# Mutating a nanobody against a DUF3343 domain-containing protein

The target is a DUF3343 domain-containing protein from Megasphaera.

Target sequence, possibly a single domain: MERYGLILFPETREAMTAEKEGRAHGFTVRIVPTPGKLVASCGFSLRYELSGEEALYHFLQDLFVRTDGWYHVMRQGLSTEYERWK

Starting nanobody, numbered sequentially: QVQLQESGGGSVQAGGSLTLSCAASGYTDSNIAMGWFRQAPGKENEGVAAIFGGGDLLTYADSVKGRFTISRDNAKDTVYLRMNSLKPEDTAIYYCASKDPKYRFGGPWKYWGQGTQVTVSS

Here is the predicted structure of the unmutated complex.
């Protein structure tokens, strides 16, 4: 079973800012294509590790980065489940 | 006890300028993260600008980039928001906020001022 976080954004610029600044401040994050199962304004999302989730959430608020939802992703075999966290 | 007090609000015509001040007391470390937030009638509180550490990280909302400048005077424990090219959309109550001293960044905004009104007329 694989679990990780996923952040959706209203625009690509927000995702790029979140990745750049998150990495610069010690977060393990990377841009990934937005899963087709999720309704999104933009085709890019940010994958993050759940262990640092609260810190990342407040950090992006400090940067005034706009987000369109934070999801917990659970992948087991061919099954992928999404649960909105914020 | 940490206390924040805003000043410098007022009324101005569109295109005008104002500078807000936030005096902080009760801190022993002049590198406390501080920021400006605003709330327009019927809208949620939104971030405007913030300053972290000794000024090595400054953040701005997209709606104010290029028009607003945050700065601090560590000798006076005061943070400023210089607002230029003001628009009617900037009309709001502006609040100063700071974090618990143990956070350089991240963590919640813990201490809040009472707010100062800025009104921009067309």
């Amino acid at each position: 079973m694989e679990r990780y976080g996923l952040i959706l954004f209203p625009e690509t610029r927000e995702a790029m800012t979140a990745e750049k600044e998150g990495r610069a401040h010690g977060f393990t994050v990377r841009i990934v294509p937005t899963p087709g199962k999720l309704v999104a304004s933009c085709g890019f999302s940010l994958r993050y590790e759940l262990s640092g989730e609260e810190a990342l959430y407040h950090f992006l608020q400090d940067l005034f980065v706009r987000t369109d939802g934070w999801y917990h992703v659970m992948r087991q075999g061919l099954s992928t489940e999404y649960e909105r966290w914020k | 006890q940490v206390q924040l007090q805003e000043s410098g609000g007022g009324s101005v015509q569109a295109g005008g300028s104002l500078t807000l001040s936030c005096a902080a007391s009760g801190y022993t470390d002049s590198n406390i993260a501080m920021g400006w937030f605003r709330q327009a009638p019927g809208k949620e509180n939104e971030g405007v600008a913030a300053i972290f550490g000794g000024g090595d990280l400054l953040t701005y909302a997209d709606s104010v980039k290029g028009r607003f400048t945050i700065s601090r005077d560590n000798a006076k424990d005061t943070v400023y928001l210089r607002m230029n090219s003001l628009k009617p959309e900037d009309t709001a109550i502006y609040y100063c906020a700071s974090k618990d001293p143990k956070y350089r960044f991240g963590g919640p905004w813990k201490y809040w001022g009472q707010g100062t009104q800025v009104t921009v007329s067309s």

All structures and outcomes here are computed predictions, not measurements.

## 1. F52G

Judged against the starting design, the F52G mutant's predicted hold on the target is looser. Binder Phe52, in CDR2, rests against target Asp62, and glycine removes that ring, presumably leaving a gap. The mutant cannot be placed reliably, so the start remains the running best.

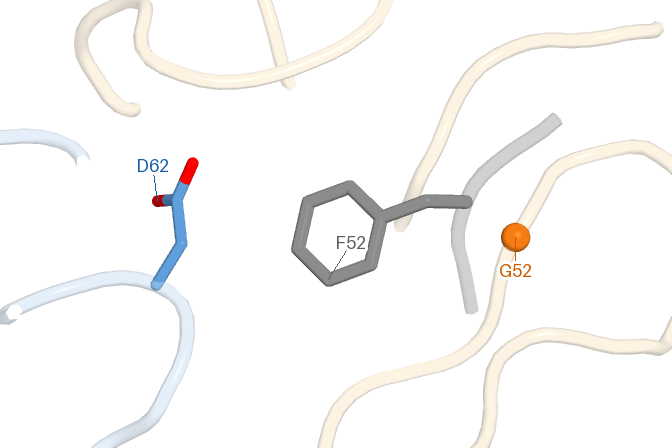
F52G beside target Asp62, with the old side chain gray, the new residue orange and the target blue. Each close-up shows one of several predicted models, with close polar atoms joined by dashes; the discussion ignores those that don't recur across predictions.

## 2. F52Y+K99A

With F52Y+K99A introduced, predicted affinity falls. Tyrosine adds a hydroxyl to the ring beside target Asp62, while alanine removes the salt bridge from binder Lys99, in CDR3, to that same aspartate. The missing charge is a plausible cause, but the mutations are not separated and the new pose is uncertain.

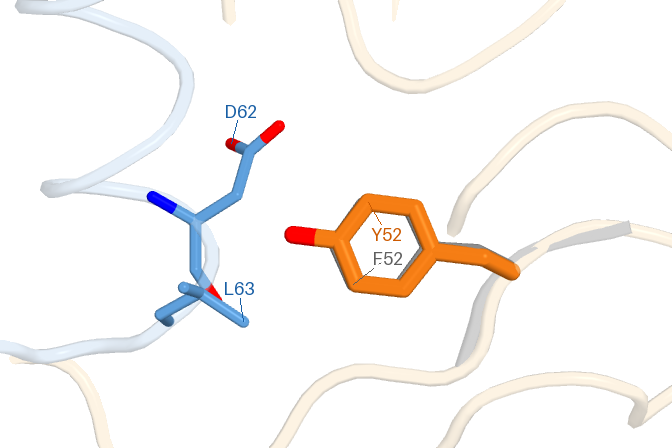
F52Y laid onto the earlier pose, with target Asp62 and Leu63.

## 3. A33P+D56G+G107S

Should A33P+D56G+G107S be adopted, the target is expected to be held more weakly. Binder Ala33 (CDR1) and Asp56 (CDR2) have no lasting contacts, and Gly107 (CDR3) only grazes target His58 and Asp62. Changes involving proline and glycine may reshape the loops, though no dependable pose emerges to show this.

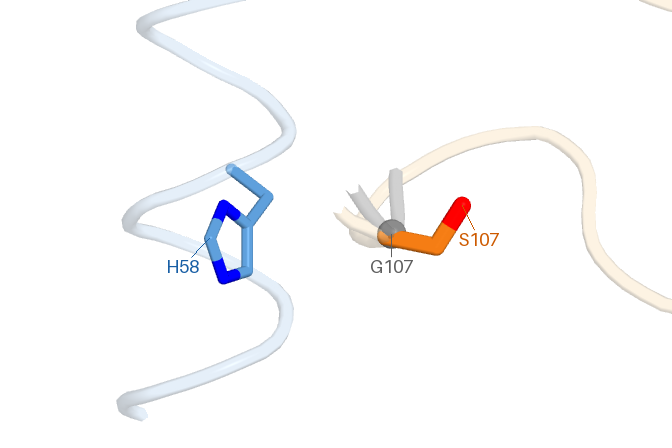
G107S with target His58.

## 4. G106H

In silico, the G106H mutant's affinity declines relative to the running best. Binder Gly106, in CDR3, hydrogen-bonds through its backbone to target Asp62. Such a close approach may leave little room for a side chain, although the histidine mutant's placement is unresolved.

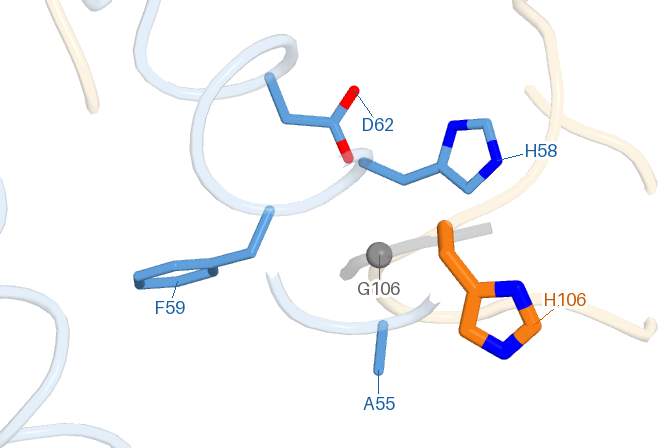
G106H with target Ala55, His58, Phe59 and Asp62.

## 5. T59S

As a result of T59S, predicted affinity is neither gained nor lost. At this CDR2 position, serine keeps threonine's hydrogen bond to the backbone of target Asp62 and its packing against target Leu63 and Phe64. The methyl group appears dispensable, but the running best keeps Thr59.

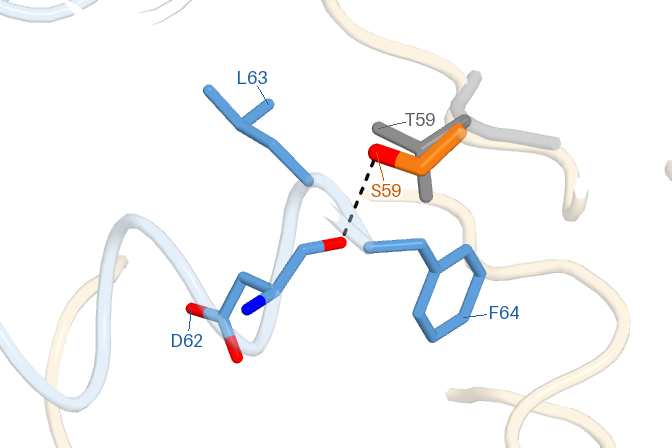
T59S with target Asp62, Leu63 and Phe64.

## 6. G107A

Judged against the running best, the G107A mutant's modelled hold is firmer. Like glycine, alanine only brushes target His58 and Asp62, and binder Ala50 loses its packing against target Phe64, so contacts do not explain the gain. A small side chain may steady CDR3. G107A is carried forward.

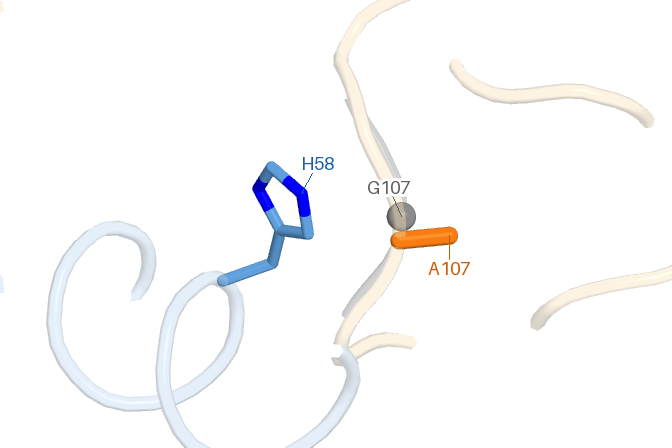
G107A with target His58.

## 7. F52H+K99G

With F52H+K99G introduced, computed affinity falls sharply, and no reliable pose is found. Both mutations alter partners of target Asp62: binder Phe52 becomes a smaller, more polar ring, and Lys99 gives up its salt bridge. Either could account for the drop, and glycine may also loosen CDR3.

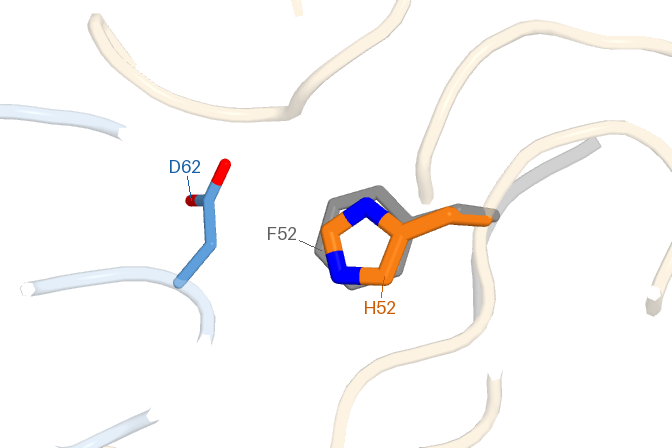
F52H laid onto the earlier pose, with target Asp62.

## 8. F52L+F105K+A107L

Should F52L+F105K+A107L be adopted, the target is predicted to be held far more weakly. Binder Phe105, in CDR3, lies against target His25 and Phe59, an aromatic patch that probably suits lysine poorly. The binder also loses its ring at 52 and gains bulk at 107. The pose is uncertain, and no mutation can be singled out.

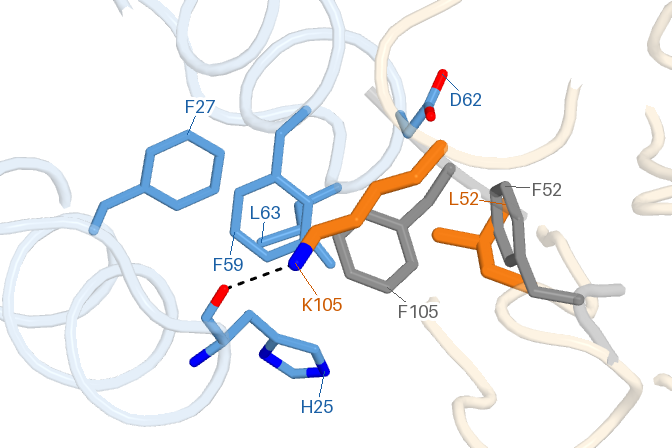
F105K and F52L with target His25, Phe27, Phe59, Asp62 and Leu63.

## 9. F105W

In silico, the F105W mutant's affinity improves over the running best. Tryptophan keeps the contacts with target His25 and Phe59 and also reaches Phe27 in a target loop. The broader indole probably covers this aromatic patch more fully. F105W joins G107A in the running best.

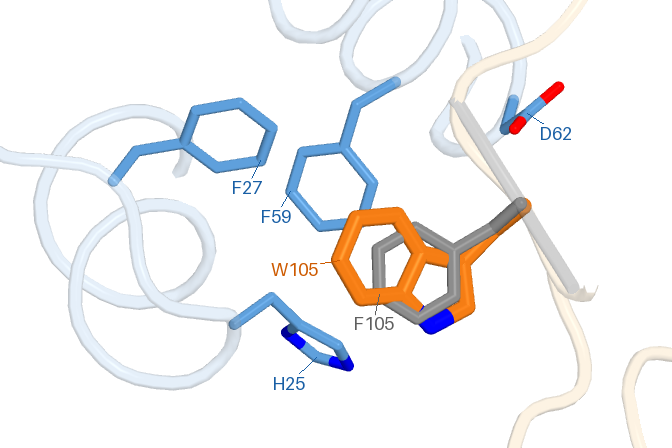
F105W with target His25, Phe27, Phe59 and Asp62.

## 10. I32L+A50Y+P108R

As a result of I32L+A50Y+P108R, the binder gains predicted affinity. In CDR2, Ala50 only skims target Phe64, whereas Tyr50 packs against it and target Asp62. Binder position 32 (CDR1) still lacks lasting contacts, and Arg108 (CDR3) touches target His58 more lightly than proline does.

Elsewhere, framework Ala61 now meets target Phe64, binder Thr59 stops packing against target Asp62, and the binder's own Asp62 no longer sits near the like charge of target Glu14. Tyrosine filling empty space is a reasonable explanation, but its effect is not isolated. All three mutations are kept.

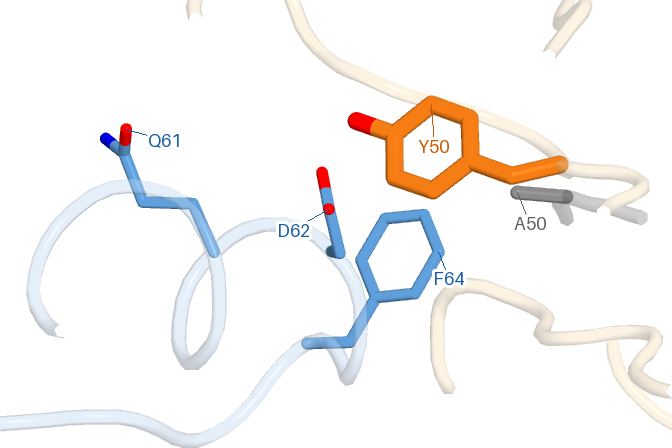
A50Y with target Gln61, Asp62 and Phe64.

## 11. F52K

Against the running best, the F52K mutant's predicted hold is much looser. Lysine might seem a natural partner for target Asp62, yet the mutant has no trustworthy pose. Binder Phe52 apparently supplies a flat packing surface that a flexible, charged chain cannot replace.

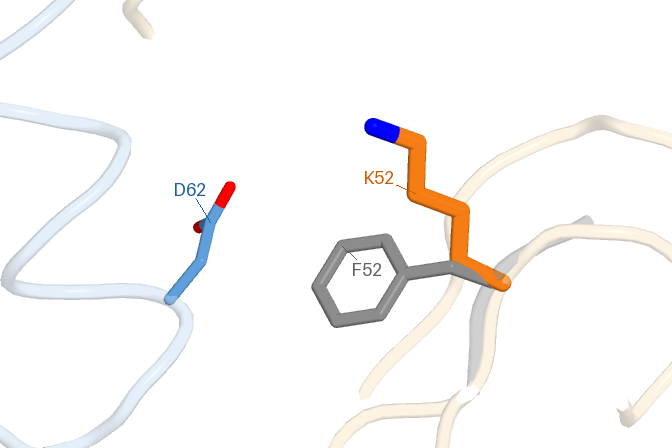
F52K laid onto the earlier pose, with target Asp62.

## 12. Y50V+F52W+G106N

With Y50V+F52W+G106N introduced, modelled affinity drops steeply. Binder Val50 keeps target Phe64 but loses Asp62, and binder Asn106 lacks glycine's backbone hydrogen bond to that aspartate. Binder Trp52 spreads across target Phe59, Asp62 and Leu63, binder Leu57 meets target Glu21, and binder Trp109 packs against and hydrogen-bonds to target Asp62. These additions seem not to offset the losses.

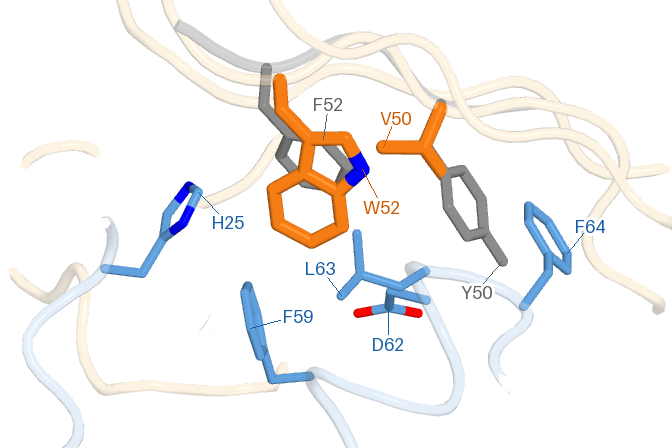
F52W and Y50V, the old binder laid onto the new pose, with target His25, Phe59, Asp62, Leu63 and Phe64.

## 13. T59I

Should T59I be adopted, the target is expected to be held more weakly. Isoleucine still lies against target Leu63 and Phe64 but has no hydroxyl for the backbone of target Asp62. That aspartate also loses its hydrogen bond to binder Gly106 and gains one to binder Trp109, an exchange that appears unfavorable in this sequence.

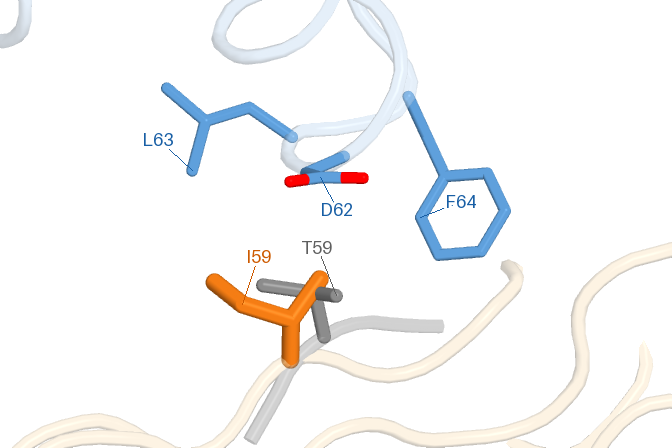
T59I with target Asp62, Leu63 and Phe64.

## 14. Y50F+G106R

In silico, the Y50F+G106R mutant's affinity declines far below that of the running best. Binder Phe50 preserves the packing against target Asp62 and Phe64. Binder Arg106 loses the backbone bond to target Asp62 and merely grazes target Ala55, while binder Trp109 engages the aspartate. Since G106H alone is also unfavorable, losing glycine is the likelier cause, though the missing tyrosine hydroxyl may contribute.

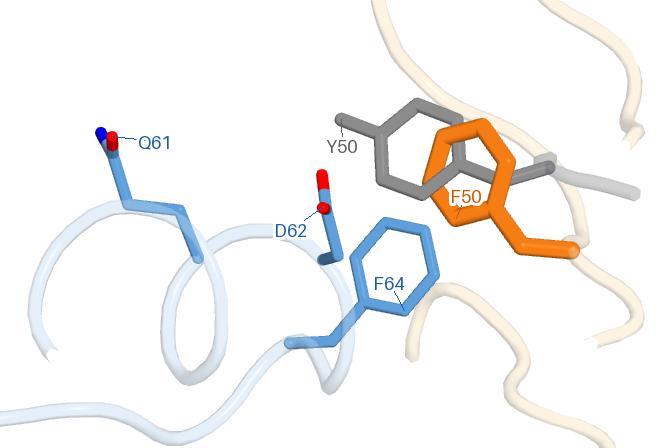
Y50F with target Gln61, Asp62 and Phe64.

## 15. D29S+T59I+K102R

As a result of D29S+T59I+K102R, predicted affinity decreases. Binder positions 29 (CDR1) and 102 (CDR3) form no persistent contacts before or after. Binder Ile59 keeps its nonpolar neighbors, while target Asp62 again trades its bonds to binder positions 59 and 106 for Trp109. T59I alone could account for this result.

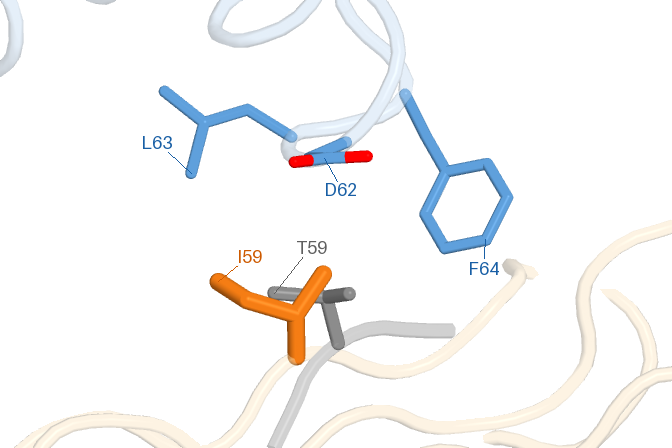
T59I with target Asp62, Leu63 and Phe64.

## 16. D29S

Judged against the running best, the D29S mutant's computed hold is neither firmer nor looser. Neither residue engages the target consistently, so this CDR1 charge seems unimportant. The binder keeps Asp29.

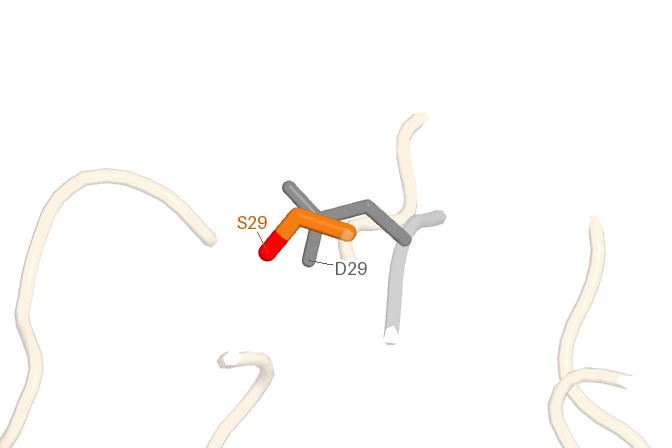
D29S, with no target residue near enough to draw.

## 17. A107N+R108T

With A107N+R108T introduced, predicted affinity falls. Both CDR3 positions only brush target His58 before and after, so contacts offer no explanation. An altered loop shape beside binder Gly106 is one possibility.

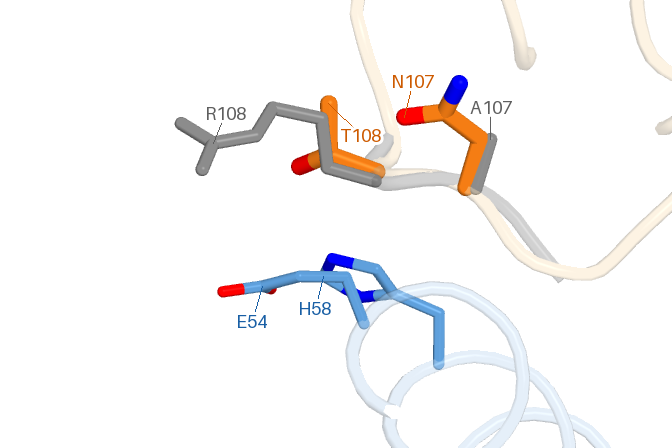
A107N and R108T with target Glu54 and His58.

## 18. A33S+T59I

With A33S+T59I adopted, the target is predicted to be held more tightly. Binder Ile59 again packs against target Leu63 and Phe64, and target Asp62 loses its bonds to binder positions 59 and 106 while gaining a hydrogen bond and packing from Trp109. Binder Leu57, in CDR2, now also rests on target His25.

Since T59I alone lowers predicted affinity in the same background, A33S makes the difference here. Neither Ala33 nor Ser33 holds a target contact, so the effect is probably indirect, and A33S is untested by itself. Both mutations are kept.

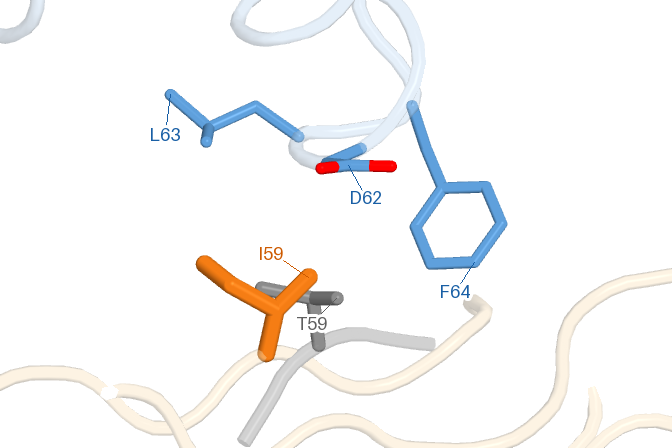
T59I with target Asp62, Leu63 and Phe64.

## The final design and what the target wants

Mutant 18 is the overall best, carrying I32L+A33S+A50Y+T59I+F105W+G107A+P108R. Its predicted binding is far better than the start's, with moderate confidence in the modelled interface.

Final sequence: QVQLQESGGGSVQAGGSLTLSCAASGYTDSNLSMGWFRQAPGKENEGVAYIFGGGDLLIYADSVKGRFTISRDNAKDTVYLRMNSLKPEDTAIYYCASKDPKYRWGARWKYWGQGTQVTVSS

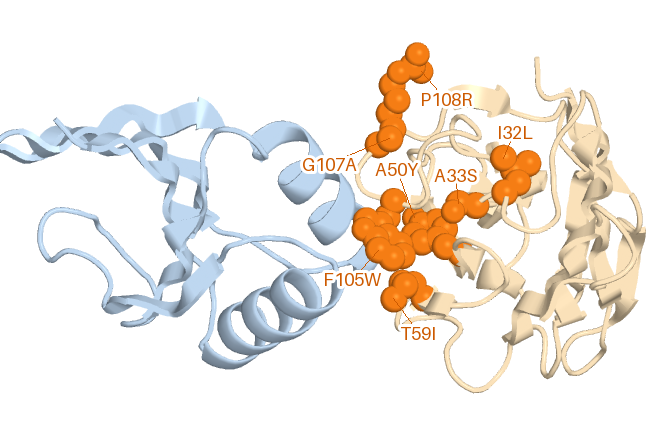
The final complex, with the target pale blue, the binder pale orange and side chains that differ from the start as orange spheres.

The predictions favor surrounding target Asp62 with a positive charge from binder Lys99, aromatic packing from Tyr50 and Phe52, and a hydrogen bond, finally supplied by Trp109. Target Phe64 is covered by binder Tyr50, Ile59 and Ala61, with Ile59 also meeting target Leu63. Threonine and serine perform alike at binder position 59, while isoleucine is favored only alongside Ser33.

Target His25 and Phe59 appear to prefer a large aromatic partner. In the final model, binder Trp105 packs against both and hydrogen-bonds to the histidine's backbone, with binder Leu57 also covering that histidine. Next to Trp105, the predictions favor small binder residues: glycine at 106 and alanine at 107.

They disfavor glycine or lysine at binder position 52 and every replacement tried for Gly106. Removing Lys99 or putting lysine at 105 also looks unfavorable, though that evidence comes only from combined mutations.